# Editing a minibinder against flavin reductase

The target is a flavin reductase from Micromonosporaceae, possibly a single domain of it.

Target sequence: MSTGRREHLPVRPVWLCRVDAHPWPCGAARVSLMRQYVGDRTSLAVYLAPLMHDAIDLYQLSPDAVPSPAVLWDRFFAWLDVTRRSALF

Starting binder: SEIVRKIKELLERIERVFGKLPPSMPAVQRFREKARVLYVIYYLMVEDEKKEFTEEEKRARAGFRKNALKTVKEFKKIILKELEELEKLAAAMQ

The 94-residue binder rests on the target through its second and third helices. On helix 2, V37, V40, I41 and L44 cover a largely hydrophobic surface that includes target V46, M52, W73 and F77. Helix 3 runs alongside, from target Q36 to H53.

All structures and effects on binding here are computed, not measured. Each candidate is compared with the reference, the best design so far.

## R61H and I78V

On binder helix 3, R61 grazes target G39 and D40, while I78 leans on target H53. This variant's predicted grip on the target is far looser than before. No reliable pose emerges to explain the loss or separate the edits, and both are dropped.

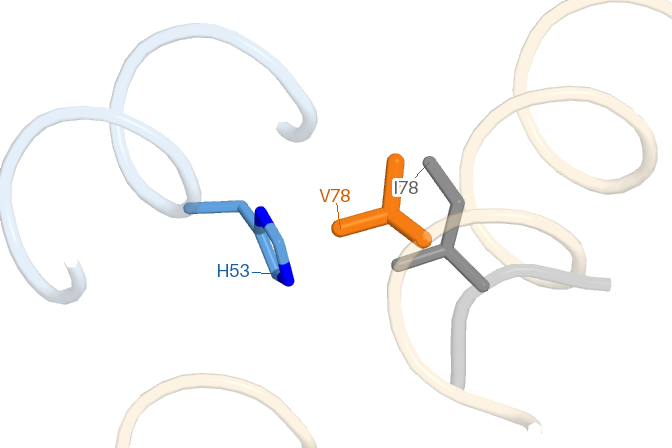
I78V near target H53, overlaid on the reference pose, with the old side chain gray, the new one orange and target residues blue. Each close-up shows one of several predicted models, with close polar atoms joined by dashes; the text follows the consensus of the predictions, so the two can differ.

## E33M and K34Y

On helix 2, E33 touches target P69 and A70. K34 hydrogen-bonds to target H53, lies against I56 and forms a salt bridge with D57. Once these edits are introduced, the modelled interaction weakens sharply, leaving no dependable pose. Losing the lysine's charge pairing may contribute. Neither edit is kept.

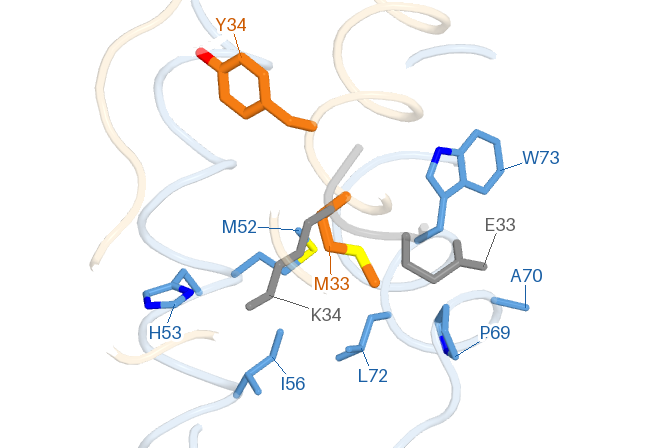
E33M and K34Y with target H53, I56, P69 and A70.

## F64N

Binder F64, on helix 3, rests against target Q36 and Y37. Scoring F64N predicts better binding. Asparagine stays against Y37 and hydrogen-bonds to the Q36 backbone, suggesting that this site suits a small polar group. Elsewhere, binder Y39 meets target F89. This candidate becomes the reference.

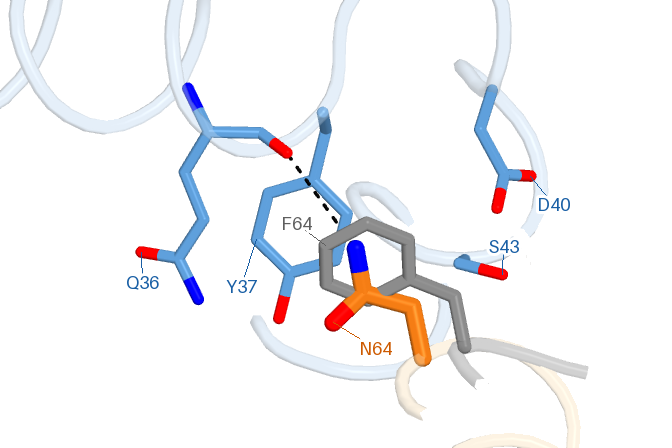
F64N with target Q36, Y37, D40 and S43.

## E15A and R36G

E15 on helix 1 has no lasting target contact, while R36 on helix 2 lies against target W73. For this variant, the interface is predicted to bind better. A15 brushes target F89, and G36 skims R85, S86 and F89. Binder E33 gains a salt bridge to target R84 and a hydrogen bond to S86, which binder R32 also touches. Removing a bulky positive side chain may let the target's arginine-bearing tail approach, though neither edit is tested alone. Both carry forward.

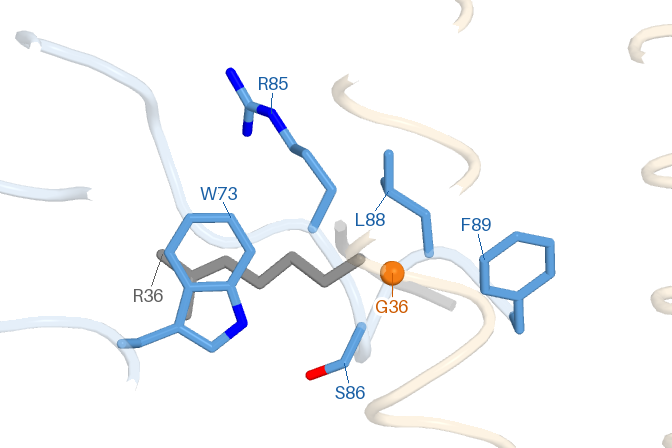
R36G with target W73, R85, S86 and F89.

## I41W

Binder I41, on helix 2, fits against target A45, V46 and A49. The I41W variant's computed grip is far looser than before. No trustworthy pose results, but tryptophan is plausibly too large for such closely packed helices. I41 stays.

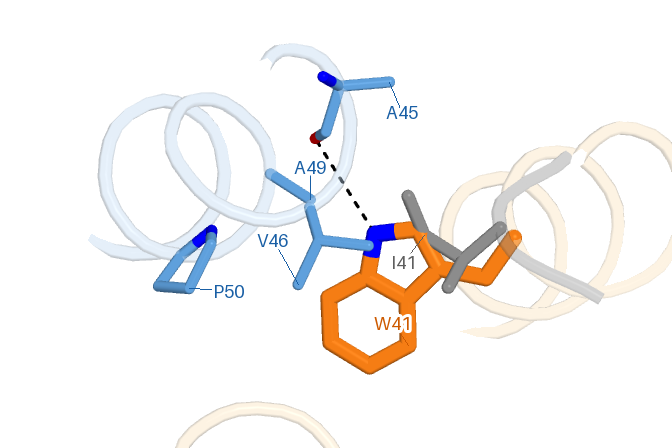
I41W with target A45, V46, A49 and P50.

## K34E and R65G

Binder K34 engages target H53, I56 and D57. On helix 3, R65 pairs with target D40 and hydrogen-bonds to S43. With both edits introduced, the predicted interaction weakens. E34 still reaches H53 and I56 but loses the salt bridge, and G65 makes no stable contact. A negative charge near D57 is a plausible cost, as is glycine's tendency to loosen helices. The reference stands.

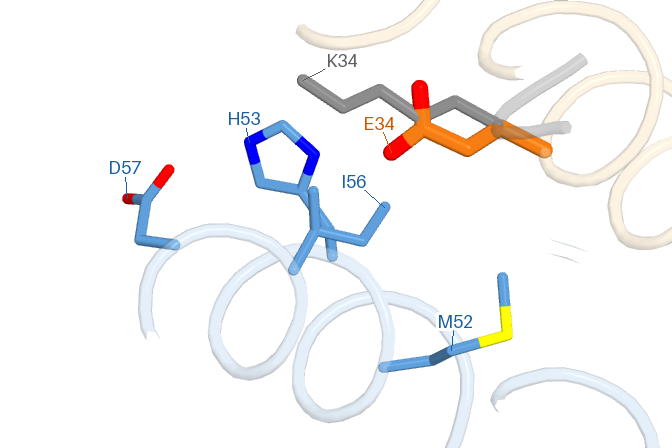
K34E with target H53, I56 and D57.

## N64F and R65Y

Binder N64 bonds to the target Q36 backbone and touches Y37, while R65 holds target D40 and S43. Scoring this pair predicts much poorer binding. The binder adopts a different pose, with F64 against a patch including target I56, P69 and L72, and Y65 without a steady partner. The polar residues may help position helix 3, consistent with the earlier F64N result. Both edits are discarded.

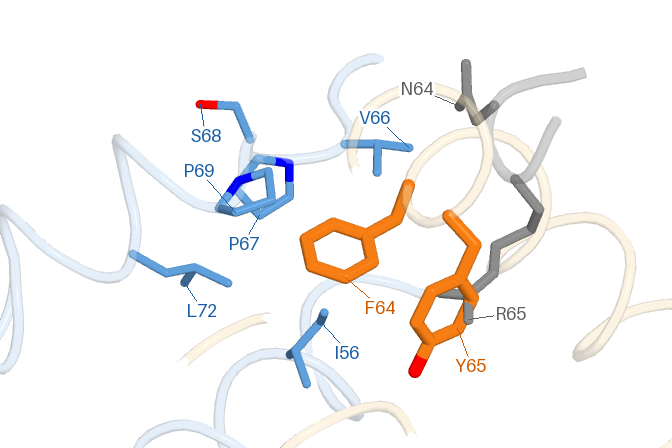
N64F and R65Y with target I56, P69 and L72, the reference binder overlaid on the candidate's pose.

## R65K

This edit keeps the positive charge where binder R65 meets target D40 and S43. In the prediction, the interface binds about as well as before. Lysine holds neither contact, but binder N64 shifts from target Q36 to D40 and S43. The arginine's contacts therefore seem dispensable, perhaps because its neighbor compensates. The reference keeps R65.

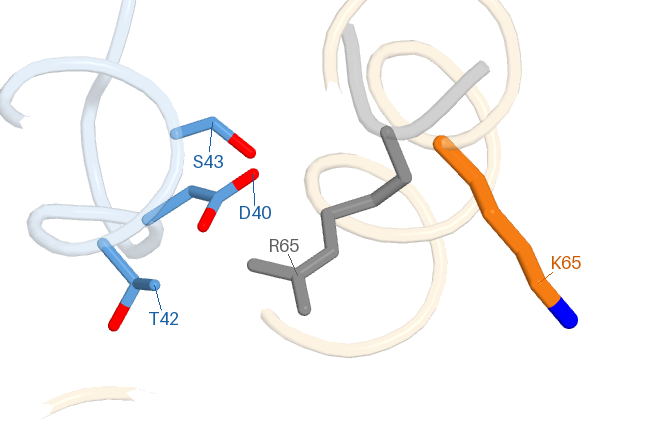
R65K with target D40, T42 and S43.

## G36Y and R65Y

Binder G36 lightly touches the target's tail, and R65 engages target D40 and S43. This variant's modelled grip is looser than before. Y36 presses on target R84 and R85, Y65 only grazes D40 and S43, and binder R32 and E33 lose contacts with target S86. The ring at 36 may displace the tail, though its effect is not isolated. Neither edit is kept.

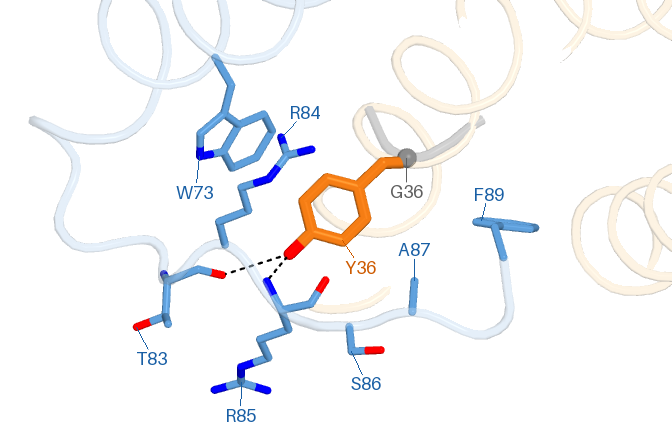
G36Y with target W73, R84, R85 and S86.

## V37A

Binder V37, on helix 2, nestles among target A49, M52 and F77. Once V37A is introduced, the computed interaction persists essentially unaltered. Alanine retains A49 and F77 but loses M52. Binder V40 now reaches F77, which may offset the smaller side chain. V37 remains in the reference.

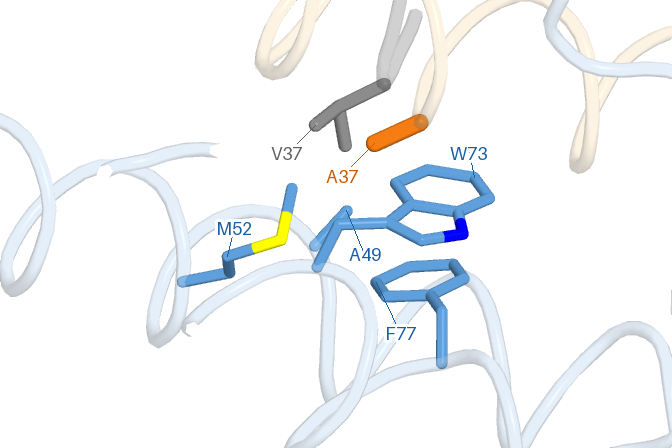
V37A with target A49, M52, W73 and F77.

## F18V and Y43D

F18 on helix 1 touches target F89, while Y43 on helix 2 has no consistent partner. Scoring these edits predicts better binding. V18 still meets F89, D43 forms a salt bridge with target R85, and binder R32 bonds to the target S86 backbone. Matching the tail's positive charge is a likely benefit, but the valine could also contribute. This candidate becomes the reference.

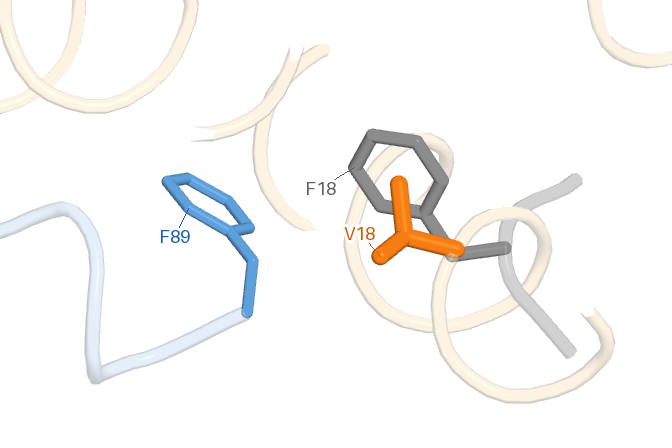
F18V with target F89.

## E82A

On helix 3, E82 hydrogen-bonds to target H53 but sits near the similarly charged D57. For the E82A variant, the interface is expected to bind worse. Alanine makes no lasting contact, so holding H53 probably outweighs any repulsion from D57. E82 stays.

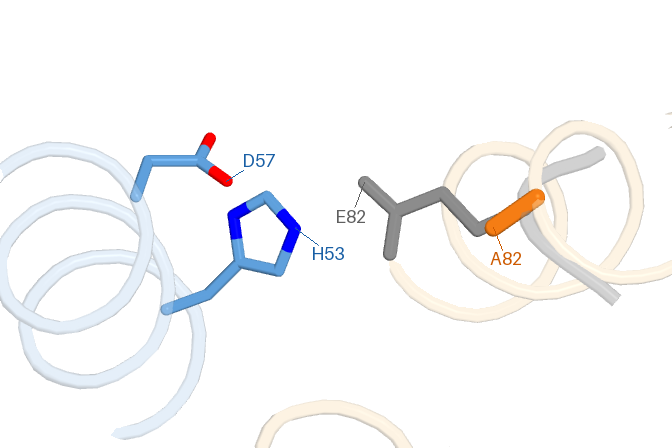
E82A with target H53 and D57.

## V37W and L44H

On helix 2, V37 contacts target A49, M52, W73 and F77, and L44 contacts target R41, T42 and V82. This variant's predicted grip is far looser, and its pose is uncertain. Tryptophan may overfill a site that accepts valine or alanine, and histidine may replace leucine's nonpolar packing poorly. Both edits are dropped.

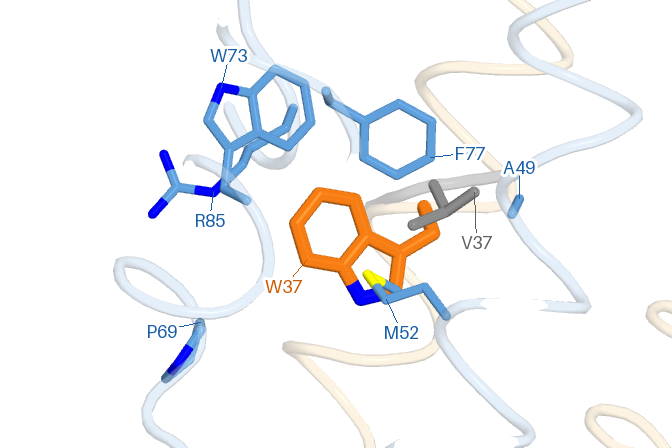
V37W with target A49, M52, W73 and F77.

## E33N and E82R

Binder E33 touches target P69 and bonds with R84 and S86, while binder E82 holds target H53. After these edits, the modelled interaction weakens. N33 keeps only P69, and R82 exchanges H53 for a salt bridge with target D57. The new charge pair apparently cannot repay the lost bonds, though either edit could be responsible. The reference is unchanged.

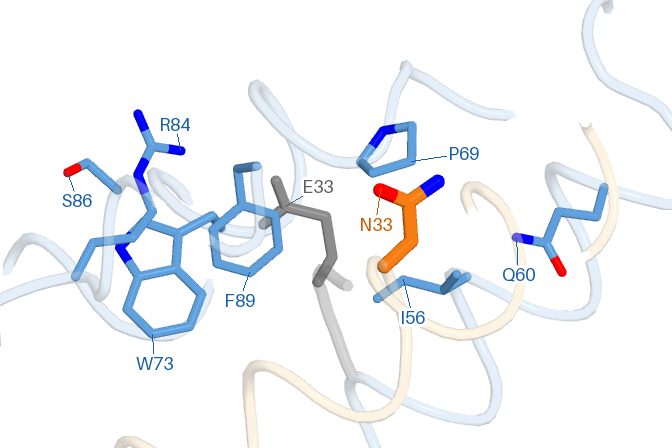
E33N with target P69, R84 and S86.

## G36E and F75Y

Binder G36 skims the target's tail, and F75 on helix 3 covers target A49, P50 and H53. Scoring the pair predicts poorer binding. Y75 keeps the same partners, and E36 pairs with target R84 and touches S86 and F89. However, binder L11 and V18 lose F89. A side chain at 36 may again disturb the tail, although the added hydroxyl at 75 could also matter. Neither edit is kept.

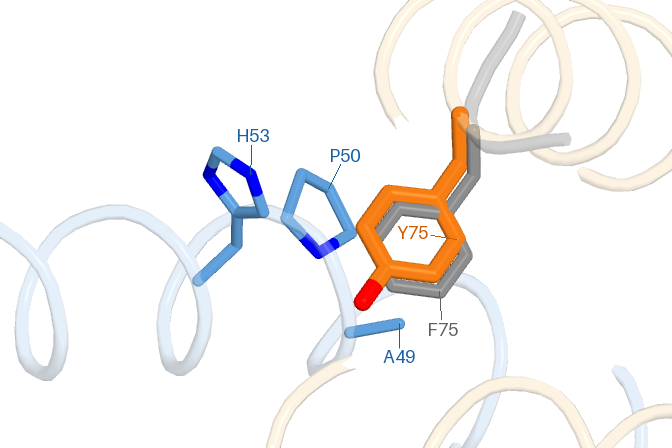
F75Y with target A49, P50 and H53.

## L11M

Binder L11, on helix 1, sits against target F89. For the L11M variant, the computed interface binds worse. Methionine only brushes target R85, and binder I14 and V18 also lose F89. Leucine's branched shape likely helps seat that aromatic ring. L11 stays.

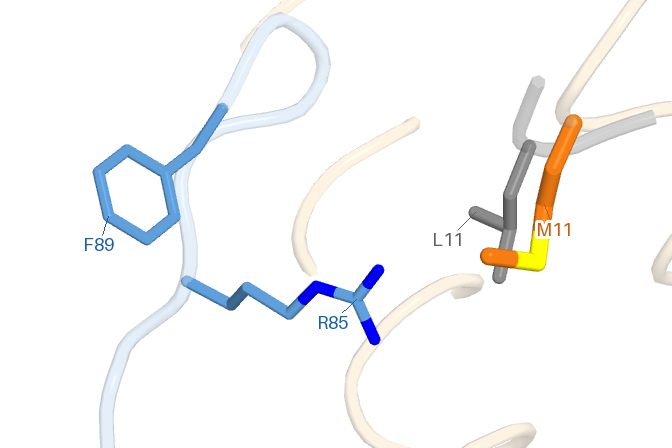
L11M with target R85 and F89.

## The design with E15A, F18V, R36G, Y43D and F64N

The best design overall carries these edits and is predicted to bind far better than the start, with a confidently modelled interface.

Final sequence: SEIVRKIKELLERIARVVGKLPPSMPAVQRFREKAGVLYVIYDLMVEDEKKEFTEEEKRARAGNRKNALKTVKEFKKIILKELEELEKLAAAMQ

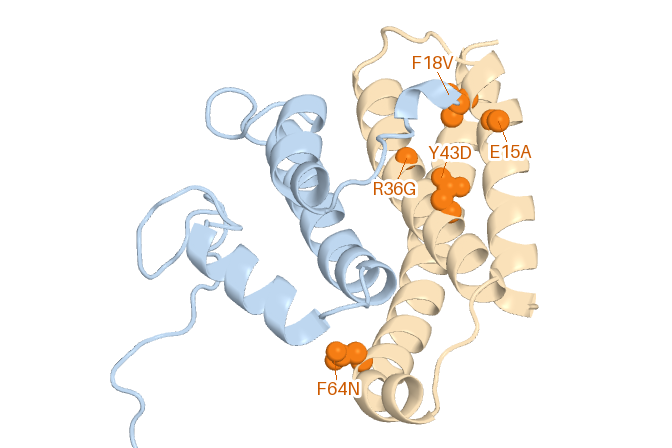
The whole final complex, with the target pale blue, the binder pale orange and side chains that differ from the start as orange spheres.

## What this target wants from a binder

The predictions favor a core of aliphatic side chains at binder positions 37, 40, 41 and 44, facing the surface around target V46, W73, F77 and V82. Alanine is tolerated at 37. Tryptophan is best avoided at 41, as is W37 combined with H44.

At the target's tail, they favor L11, I14 and V18 around target F89, acidic residues at 33 and 43 opposite target R84 and R85, and glycine at 36. Apart from L11, the support comes from paired edits or contacts alone.

Among the other polar contacts, they favor asparagine at 64 for the target Q36 backbone, glutamate at 82 for target H53 and, less certainly, lysine at 34 for target D57. Position 65 accepts arginine or lysine. A new salt bridge does not by itself ensure better predicted binding, so avoid gaining one at the expense of contacts with target H53 or F89.